Designing a minibinder for a Providencia DUF1311 protein

The target is a DUF1311 domain-containing protein from Providencia, and the sequence used may be just one domain of it.

Target: MNINNMKKTMPIIFTTLLLSYSSMLFAANGNIANSLAQCYQEIGDNPRTQIADCLKVKLVVAEKNMNESLLKARESLAAVDSSATKPALESLATSQKDFIVYRNSECQRQSDTLLGGSGAGDIYLACQIEQTEMRTKTLQEK

Starting binder, 66 residues: QEPSEFIKALIEEVAEFLQNGDPADFDDFDYDNLLSVLKDIAKDYGLDDEYEEVEEIIEEFEEEYR

Structure prediction before any mutation:
């Protein structure tokens, strides 16, 4: 059990932080482990093999949200009757294609750092969720 | 809510999103990962028949787009 999860760095309080190591570890890993922490919490006493299914559900939701945001970005560009609209739509499509390639390779890289460990598949899915959610926010920016 | 009921509702939401889409936009969107993962969780929960409705929508879009 991890006891120390929060790092507000003061050397003299290091010992007290050890007692909340599990909580601080989850907080420190928020971006990548956020969906993992959520899924562990959601499955509760159910078999841990359900973690992957929980992550897959969250990934489908994240992918749907990303595609909805992509559609809205395309519609906003298409609503402008300009000679620049077609190049803008093409660069959006190219950027999205490149994002998918990047996401898949980066999440494979993160999963591979476990060197075949039992959590590698879950890390891959959590990475895909985080990357996809970040992309959605980018697509929603002006 | 039971997991199978939630997953069935998710399948229906994906199907509705795709059904309301424009086939001309299909080349600019990448649904492969979404569909692959949705198929996997549908199989795990015995919802293969519900997922087939999603595949039928995709097949119709591919035929119309061509």

The site is helical. The target's Val57 and Val60 offer a hydrophobic patch, bordered by Asp53, Lys56, Glu63 and Lys64, with Asn67, Leu71 and Arg74 farther along. The binder covers the patch with its first and third helices, while its second helix reaches Arg74. Every change below is made to the binder. All structures and binding outcomes here are computational predictions, not measurements.

1. Is the interaction likely to be reinforced by I7L, L10V, F29I and Y31W? No, it is likely to be badly undermined. The binder's Ile7 and Leu10 originally rest on the target's Val57, and Phe29 and Tyr31 meet the target's Asn67. The variant has no reliable modelled position, so contacts cannot explain why these mild-looking swaps fare poorly.

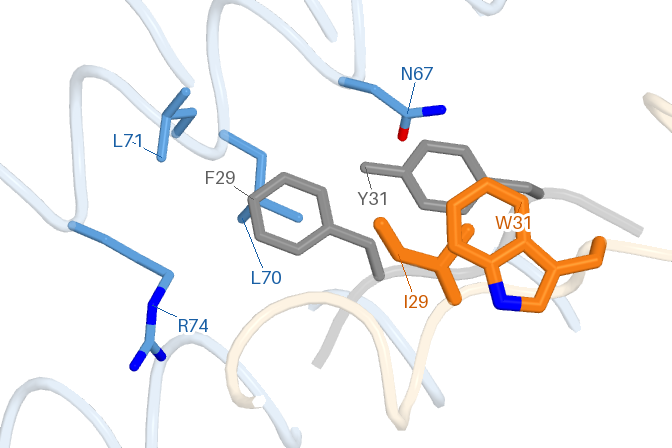
F29I and Y31W beside the target's Asn67, Leu70, Leu71 and Arg74, with old side chains gray, new ones orange and target residues blue. Here and below, any dashes link polar atoms that lie close in one sampled model; the text goes by what most predictions agree on, which may be fewer bonds.

2. Should the variant with E13G, D25L, Y31Q and N33T be considered a downgrade from the best design so far? Yes, it is a predicted downgrade. Leu25 trades a salt bridge with the target's Arg74 for nonpolar contact, and Gln31 lets go of the target's Asn67. Thr33 hydrogen-bonds to the target's Arg103 instead of Glu63 and Gln128, an exchange that may not repay the losses.

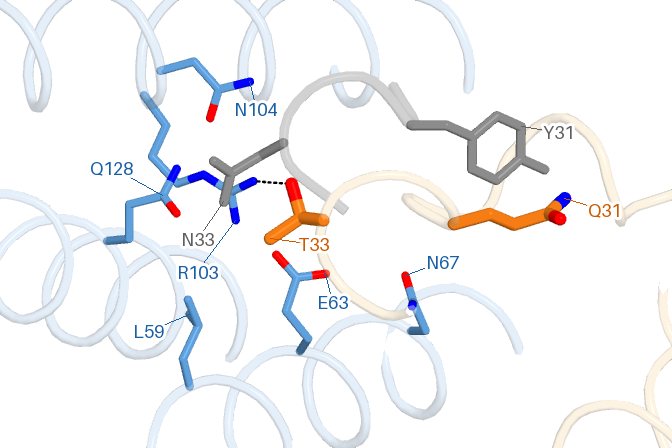
N33T and Y31Q with the target's Glu63, Asn67, Arg103 and Gln128.

3. Should we worry that E13L, Y31F, N33E and L38Q might wreck binding? Yes, binding is predicted to worsen sharply. No trustworthy pose emerges, but chemistry suggests two hazards. Glu33 brings negative charge to a position that hydrogen-bonded to the target's Glu63, and polar Gln38 replaces a leucine lying against the target's Val60.

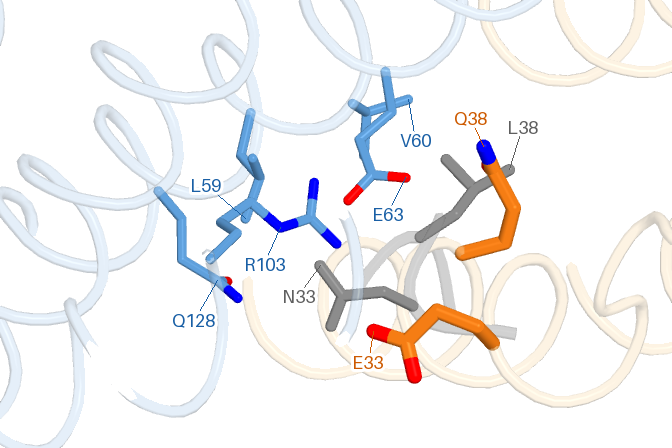
N33E and L38Q, overlaid on the earlier pose, near the target's Val60 and Glu63.

4. How is the thermodynamic favourability of binding affected by P3M and V37I? It is predicted to go up. In the first helix, Pro3 had no lasting contact, whereas Met3 reaches the target's Asp53 and Cys54. In the third, Ile37 keeps the target's Lys56 and Val60 and adds Leu59. Longer nonpolar side chains plausibly cover more surface, though the binder's Asp28 loses its salt bridge to the target's Arg74. Both changes are carried forward.

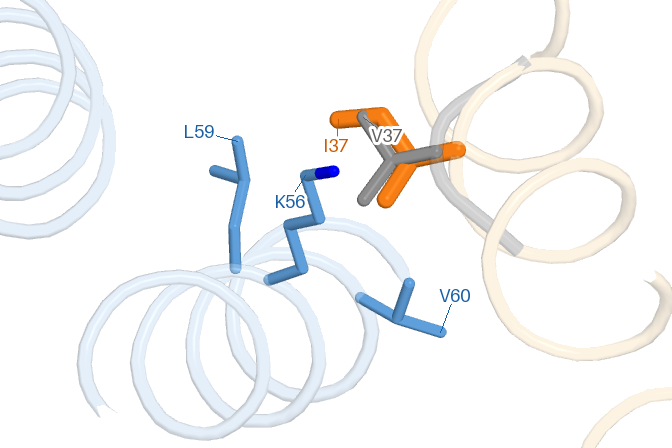
V37I with the target's Lys56, Leu59 and Val60.

5. Are I7T, F17Y, I37T and L38Y expected to be affinity-enhancing or affinity-reducing? They are expected to be strongly reducing, and the binder's placement becomes uncertain. Each change adds a hydroxyl at a nonpolar position, including Phe17, which lay along the target's Lys64, Asn67, Glu68 and Leu71. Burying hydroxyls without partners could be costly.

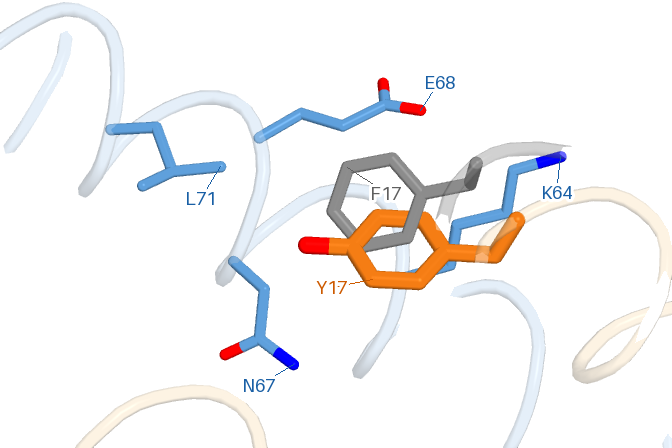
F17Y with the target's Lys64, Asn67, Glu68 and Leu71.

6. True or false: the variant with I7F, F17H, Y31E and N33T binds less tightly than the best design so far. True, it is predicted to bind far less tightly. With no dependable pose, we can only note that Phe17 and Tyr31, both previously against the target's Asn67, give way to smaller, more polar residues.

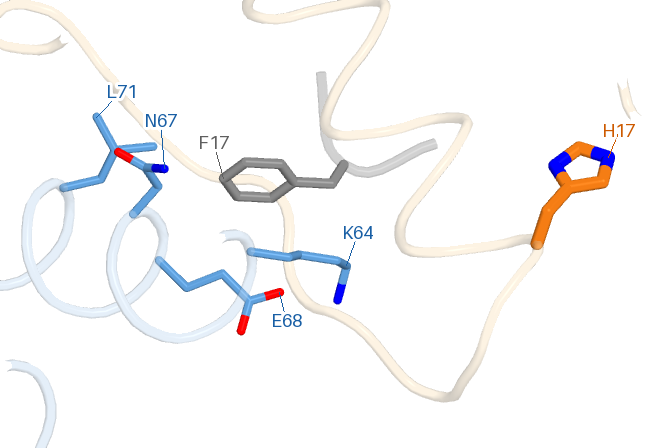
F17H, overlaid on the earlier pose, with the target's Lys64, Asn67, Glu68 and Leu71.

7. Are E13P, F29S, L34F and L38M likely to strengthen the interaction? No, they are likely to weaken it greatly, and the new contacts cannot be trusted. Proline may disrupt the first helix, while Ser29 removes a ring that met the target's Lys97 and Ile100. Both leucines on the target's Val60 also change shape.

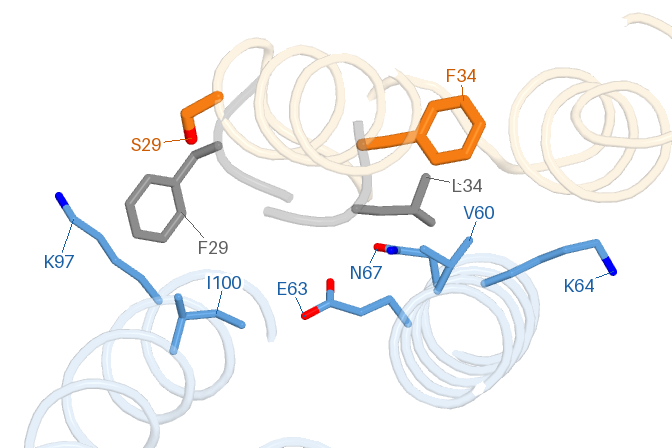
L34F and F29S, overlaid on the earlier pose, with the target's Val60, Glu63, Lys97 and Ile100.

8. Would E13W, F17R, N33K and L34I make a downgrade from the best design so far? Yes, a large predicted downgrade. The binder shifts. Trp13 leans on the target's Lys64 and Arg17 hydrogen-bonds to its Asn67, but the broad contact of Phe17 is gone. Lys33 only grazes the target, and Ile34 loses the target's Val60 and Lys64, perhaps because its branching fits less well.

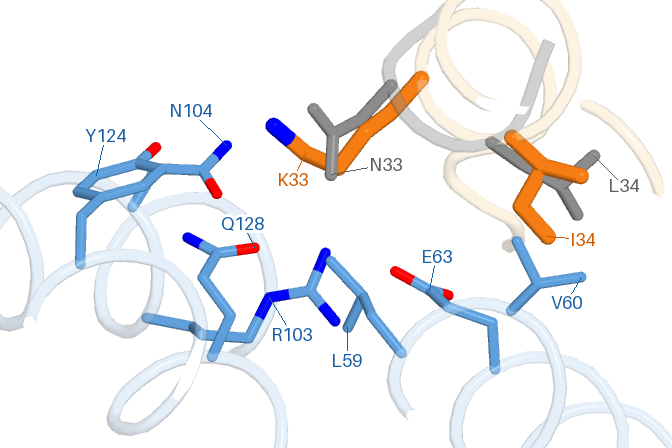
N33K and L34I, with the old binder overlaid on the new pose, near the target's Val60, Glu63 and Gln128.

9. Is there reason to fear for binding with E13F, F17V, I37R and Y45F? Yes, it is predicted to suffer heavily, with no convincing bound arrangement. Arg37 puts positive charge where isoleucine met the target's Lys56, Leu59 and Val60. Phe45 lacks the hydroxyl that could hydrogen-bond to the target's Asp53. Either might contribute, as might the smaller Val17.

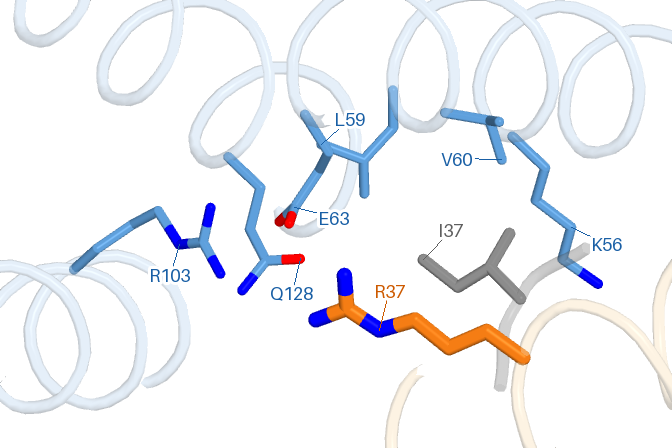
I37R, overlaid on the earlier pose, with the target's Lys56, Leu59 and Val60.

10. What do F17M, F29E, D30N and L34D do to the favourability of binding? It is predicted to fall steeply, and the pose is unresolved. Asp34 looks especially awkward, since it places an acid where leucine touched the target's Val60, Glu63 and Lys64, although the loss of both phenylalanines may matter too.

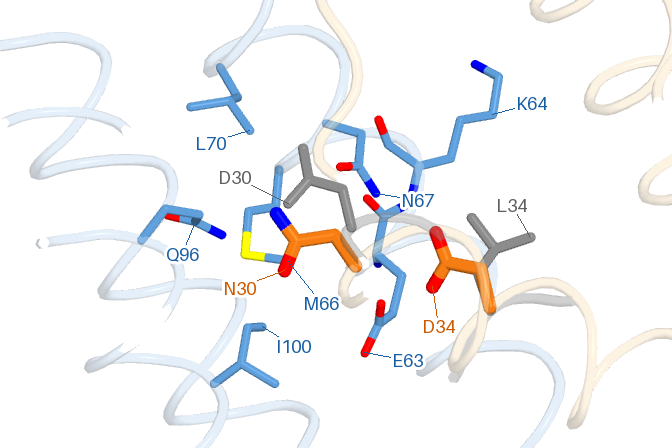
L34D and D30N, overlaid on the earlier pose, with the target's Glu63, Lys64 and Asn67.

11. Should D25G, F29D, D30R and D32Q raise or lower affinity? They are expected to lower it. Gly25 gives up the target's Leu71, and in the binder's loop Asp29 gives up the target's Lys97 and Ile100. Position 30 trades a backbone hydrogen bond with the target's Asn67 for contact with its Leu70, but the new arginine sits near the target's Arg74, where repulsion is plausible.

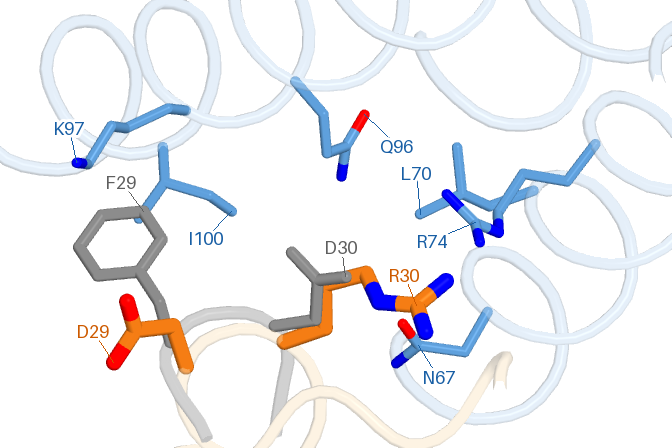
D30R and F29D with the target's Asn67, Leu70, Arg74, Lys97 and Ile100.

12. True or false: D25I and Y45G loosen binding relative to the best design so far. True, the predicted loosening is severe, and no credible pose remains. Position 25 previously touched the target's Leu71. Glycine removes the Tyr45 side chain that lay against the target's Asp53, and it may also destabilize the third helix.

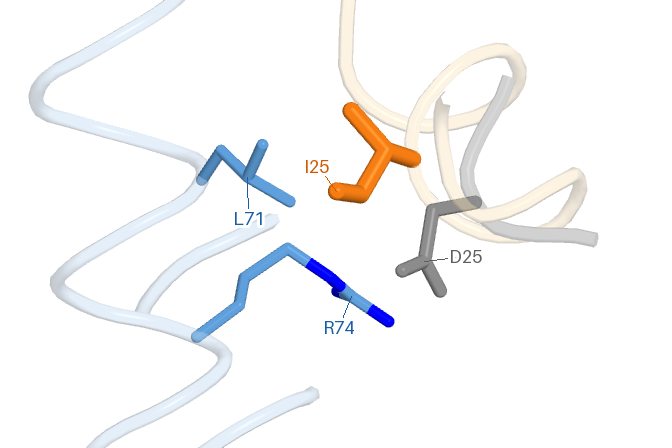
D25I with the target's Leu71 and Arg74.

13. Is the interaction likely to be reinforced by M3Q, L10G, F29H and L38F? No, it is likely to be much weaker, and the binder cannot be placed with assurance. Gln3 makes the contact with the target's Asp53 and Cys54 more polar. Gly10 may loosen the first helix, and Phe38 may crowd the target's Val60.

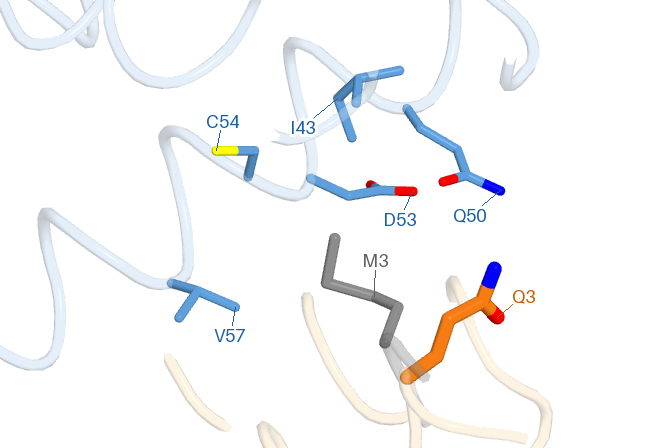
M3Q, overlaid on the earlier pose, with the target's Asp53, Cys54 and Val57.

14. Does the variant with L10I, F17M, D25Y and I41F count as a downgrade? Yes, the predicted downgrade is large. The binder moves, with Ile10 losing the target's Val57 and Met17 losing its Glu68 and Leu71. Phe41 keeps the same partners, and Tyr25 moves to the target's Arg74. Staying hydrophobic seems insufficient when shapes change.

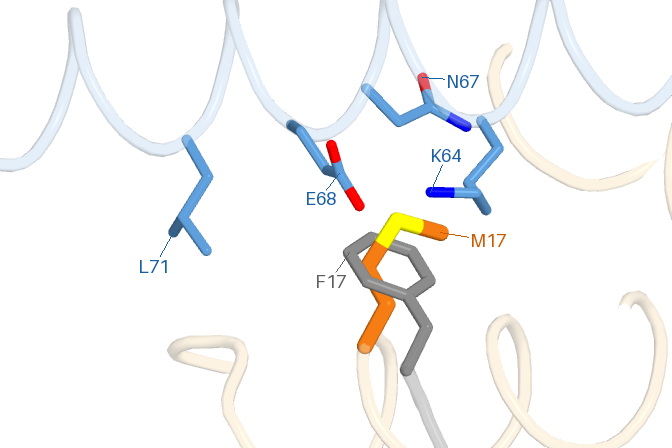
F17M with the target's Lys64, Asn67, Glu68 and Leu71.

15. Should we worry that F6Q, L10A, E12Q and D44K might spoil binding? No, they are predicted to enhance it. In the third helix, Asp44 sat near the target's like-charged Asp53, and Lys44 now forms a salt bridge there. Gln6 and Ala10 only brush the target's Val57, and Gln12 makes no lasting contact. As the pose shifts, the binder's Met3 gains the target's Ile43, and its Glu13 pairs with the target's Lys64. The charge reversal is an attractive explanation, but is not tested alone. All four changes are carried forward.

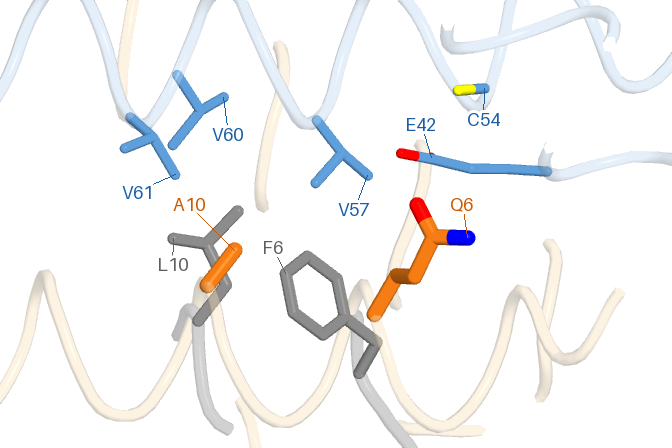
F6Q and L10A with the target's Glu42, Cys54, Val57, Val60 and Val61.

16. How does the favourability of binding respond to V14T, F17M, F29Y and K44I? It is predicted to drop sharply. Ile44 abandons the salt bridge with the target's Asp53, Met17 loses the target's Asn67, and the binder's Glu13 parts from the target's Lys64. Tyr29 gains a hydrogen bond to the backbone of the target's Ala93, apparently too little to compensate.

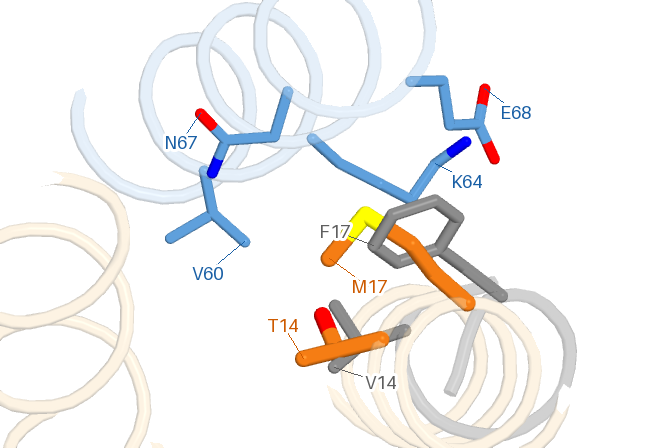
F17M and V14T with the target's Val60, Lys64, Asn67 and Glu68.

17. Are Q1V, F17H, Y31H and I41W expected to enhance or reduce affinity? They are expected to reduce it. His17 and Trp41 add hydrogen bonds to the target's Asn67 and Asp53, respectively. However, the binder shifts, His31 leaves the target's Asn67, and Asn33 and Leu34 lose their bond and contact with the target's Glu63. New hydrogen bonds may not make up for a disturbed fit.

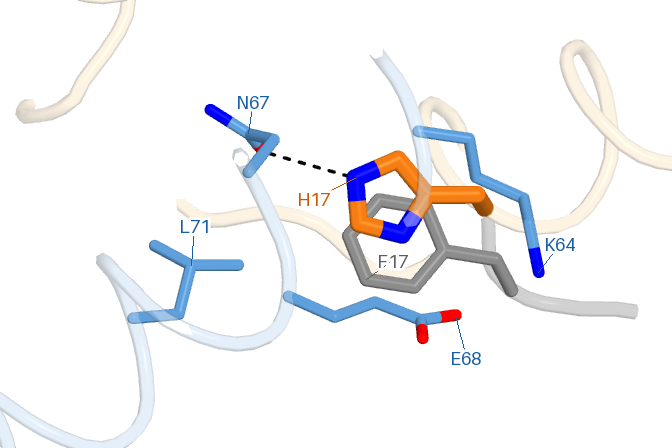
F17H with the target's Lys64, Asn67, Glu68 and Leu71.

18. True or false: the variant with A24E and D25G binds less tightly than the best design so far. False, predicted binding is roughly equal. Gly25 forfeits a salt bridge with the target's Arg74 and close contact with its Leu71, while Glu24 just skims that arginine. This bridge therefore seems dispensable here. Neither change is kept.

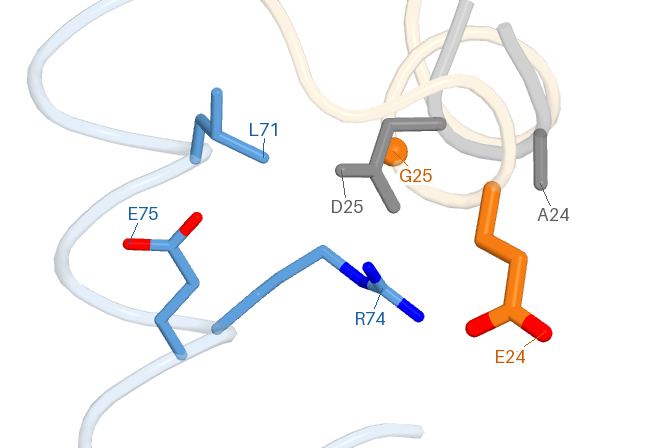
D25G and A24E with the target's Leu71, Arg74 and Glu75.

The best design overall comes from trial 15 and carries P3M, F6Q, L10A, E12Q, V37I and D44K. It is predicted to bind better than the start, with a confidently modelled interface.

Final binder: QEMSEQIKAAIQEVAEFLQNGDPADFDDFDYDNLLSILKDIAKKYGLDDEYEEVEEIIEEFEEEYR

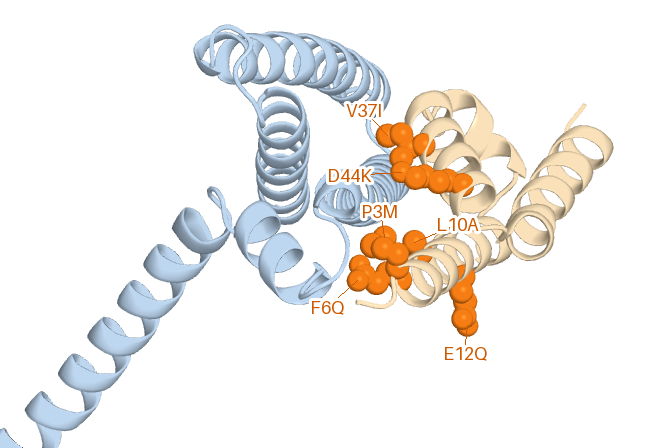
The final complex, with the target pale blue, the binder pale orange and side chains that differ from the start as orange spheres.

What does this target want? Since changes always come in groups, individual preferences are inferences. The predictions favor aliphatic side chains at binder positions 34, 37, 38 and 41, around the target's Lys56, Val57, Val60 and Glu63, with methionine at position 3 reaching the target's Ile43 and Cys54. They also favor keeping the binder's aromatic Phe17 and Tyr31 beside the target's Asn67, as every variant replacing either fares worse.

Among polar contacts, the predictions favor the binder's Lys44 and Tyr45 at the target's Asp53, Glu13 at its Lys64, and Asn33 at its Glu63. Binder positions 6 and 10 can do without large hydrophobic residues, and the salt bridge from Asp25 appears optional. The predictions argue against placing like charges together, putting polar or aromatic residues into the third helix's aliphatic face, and introducing proline or glycine along the contact faces of the first and third helices.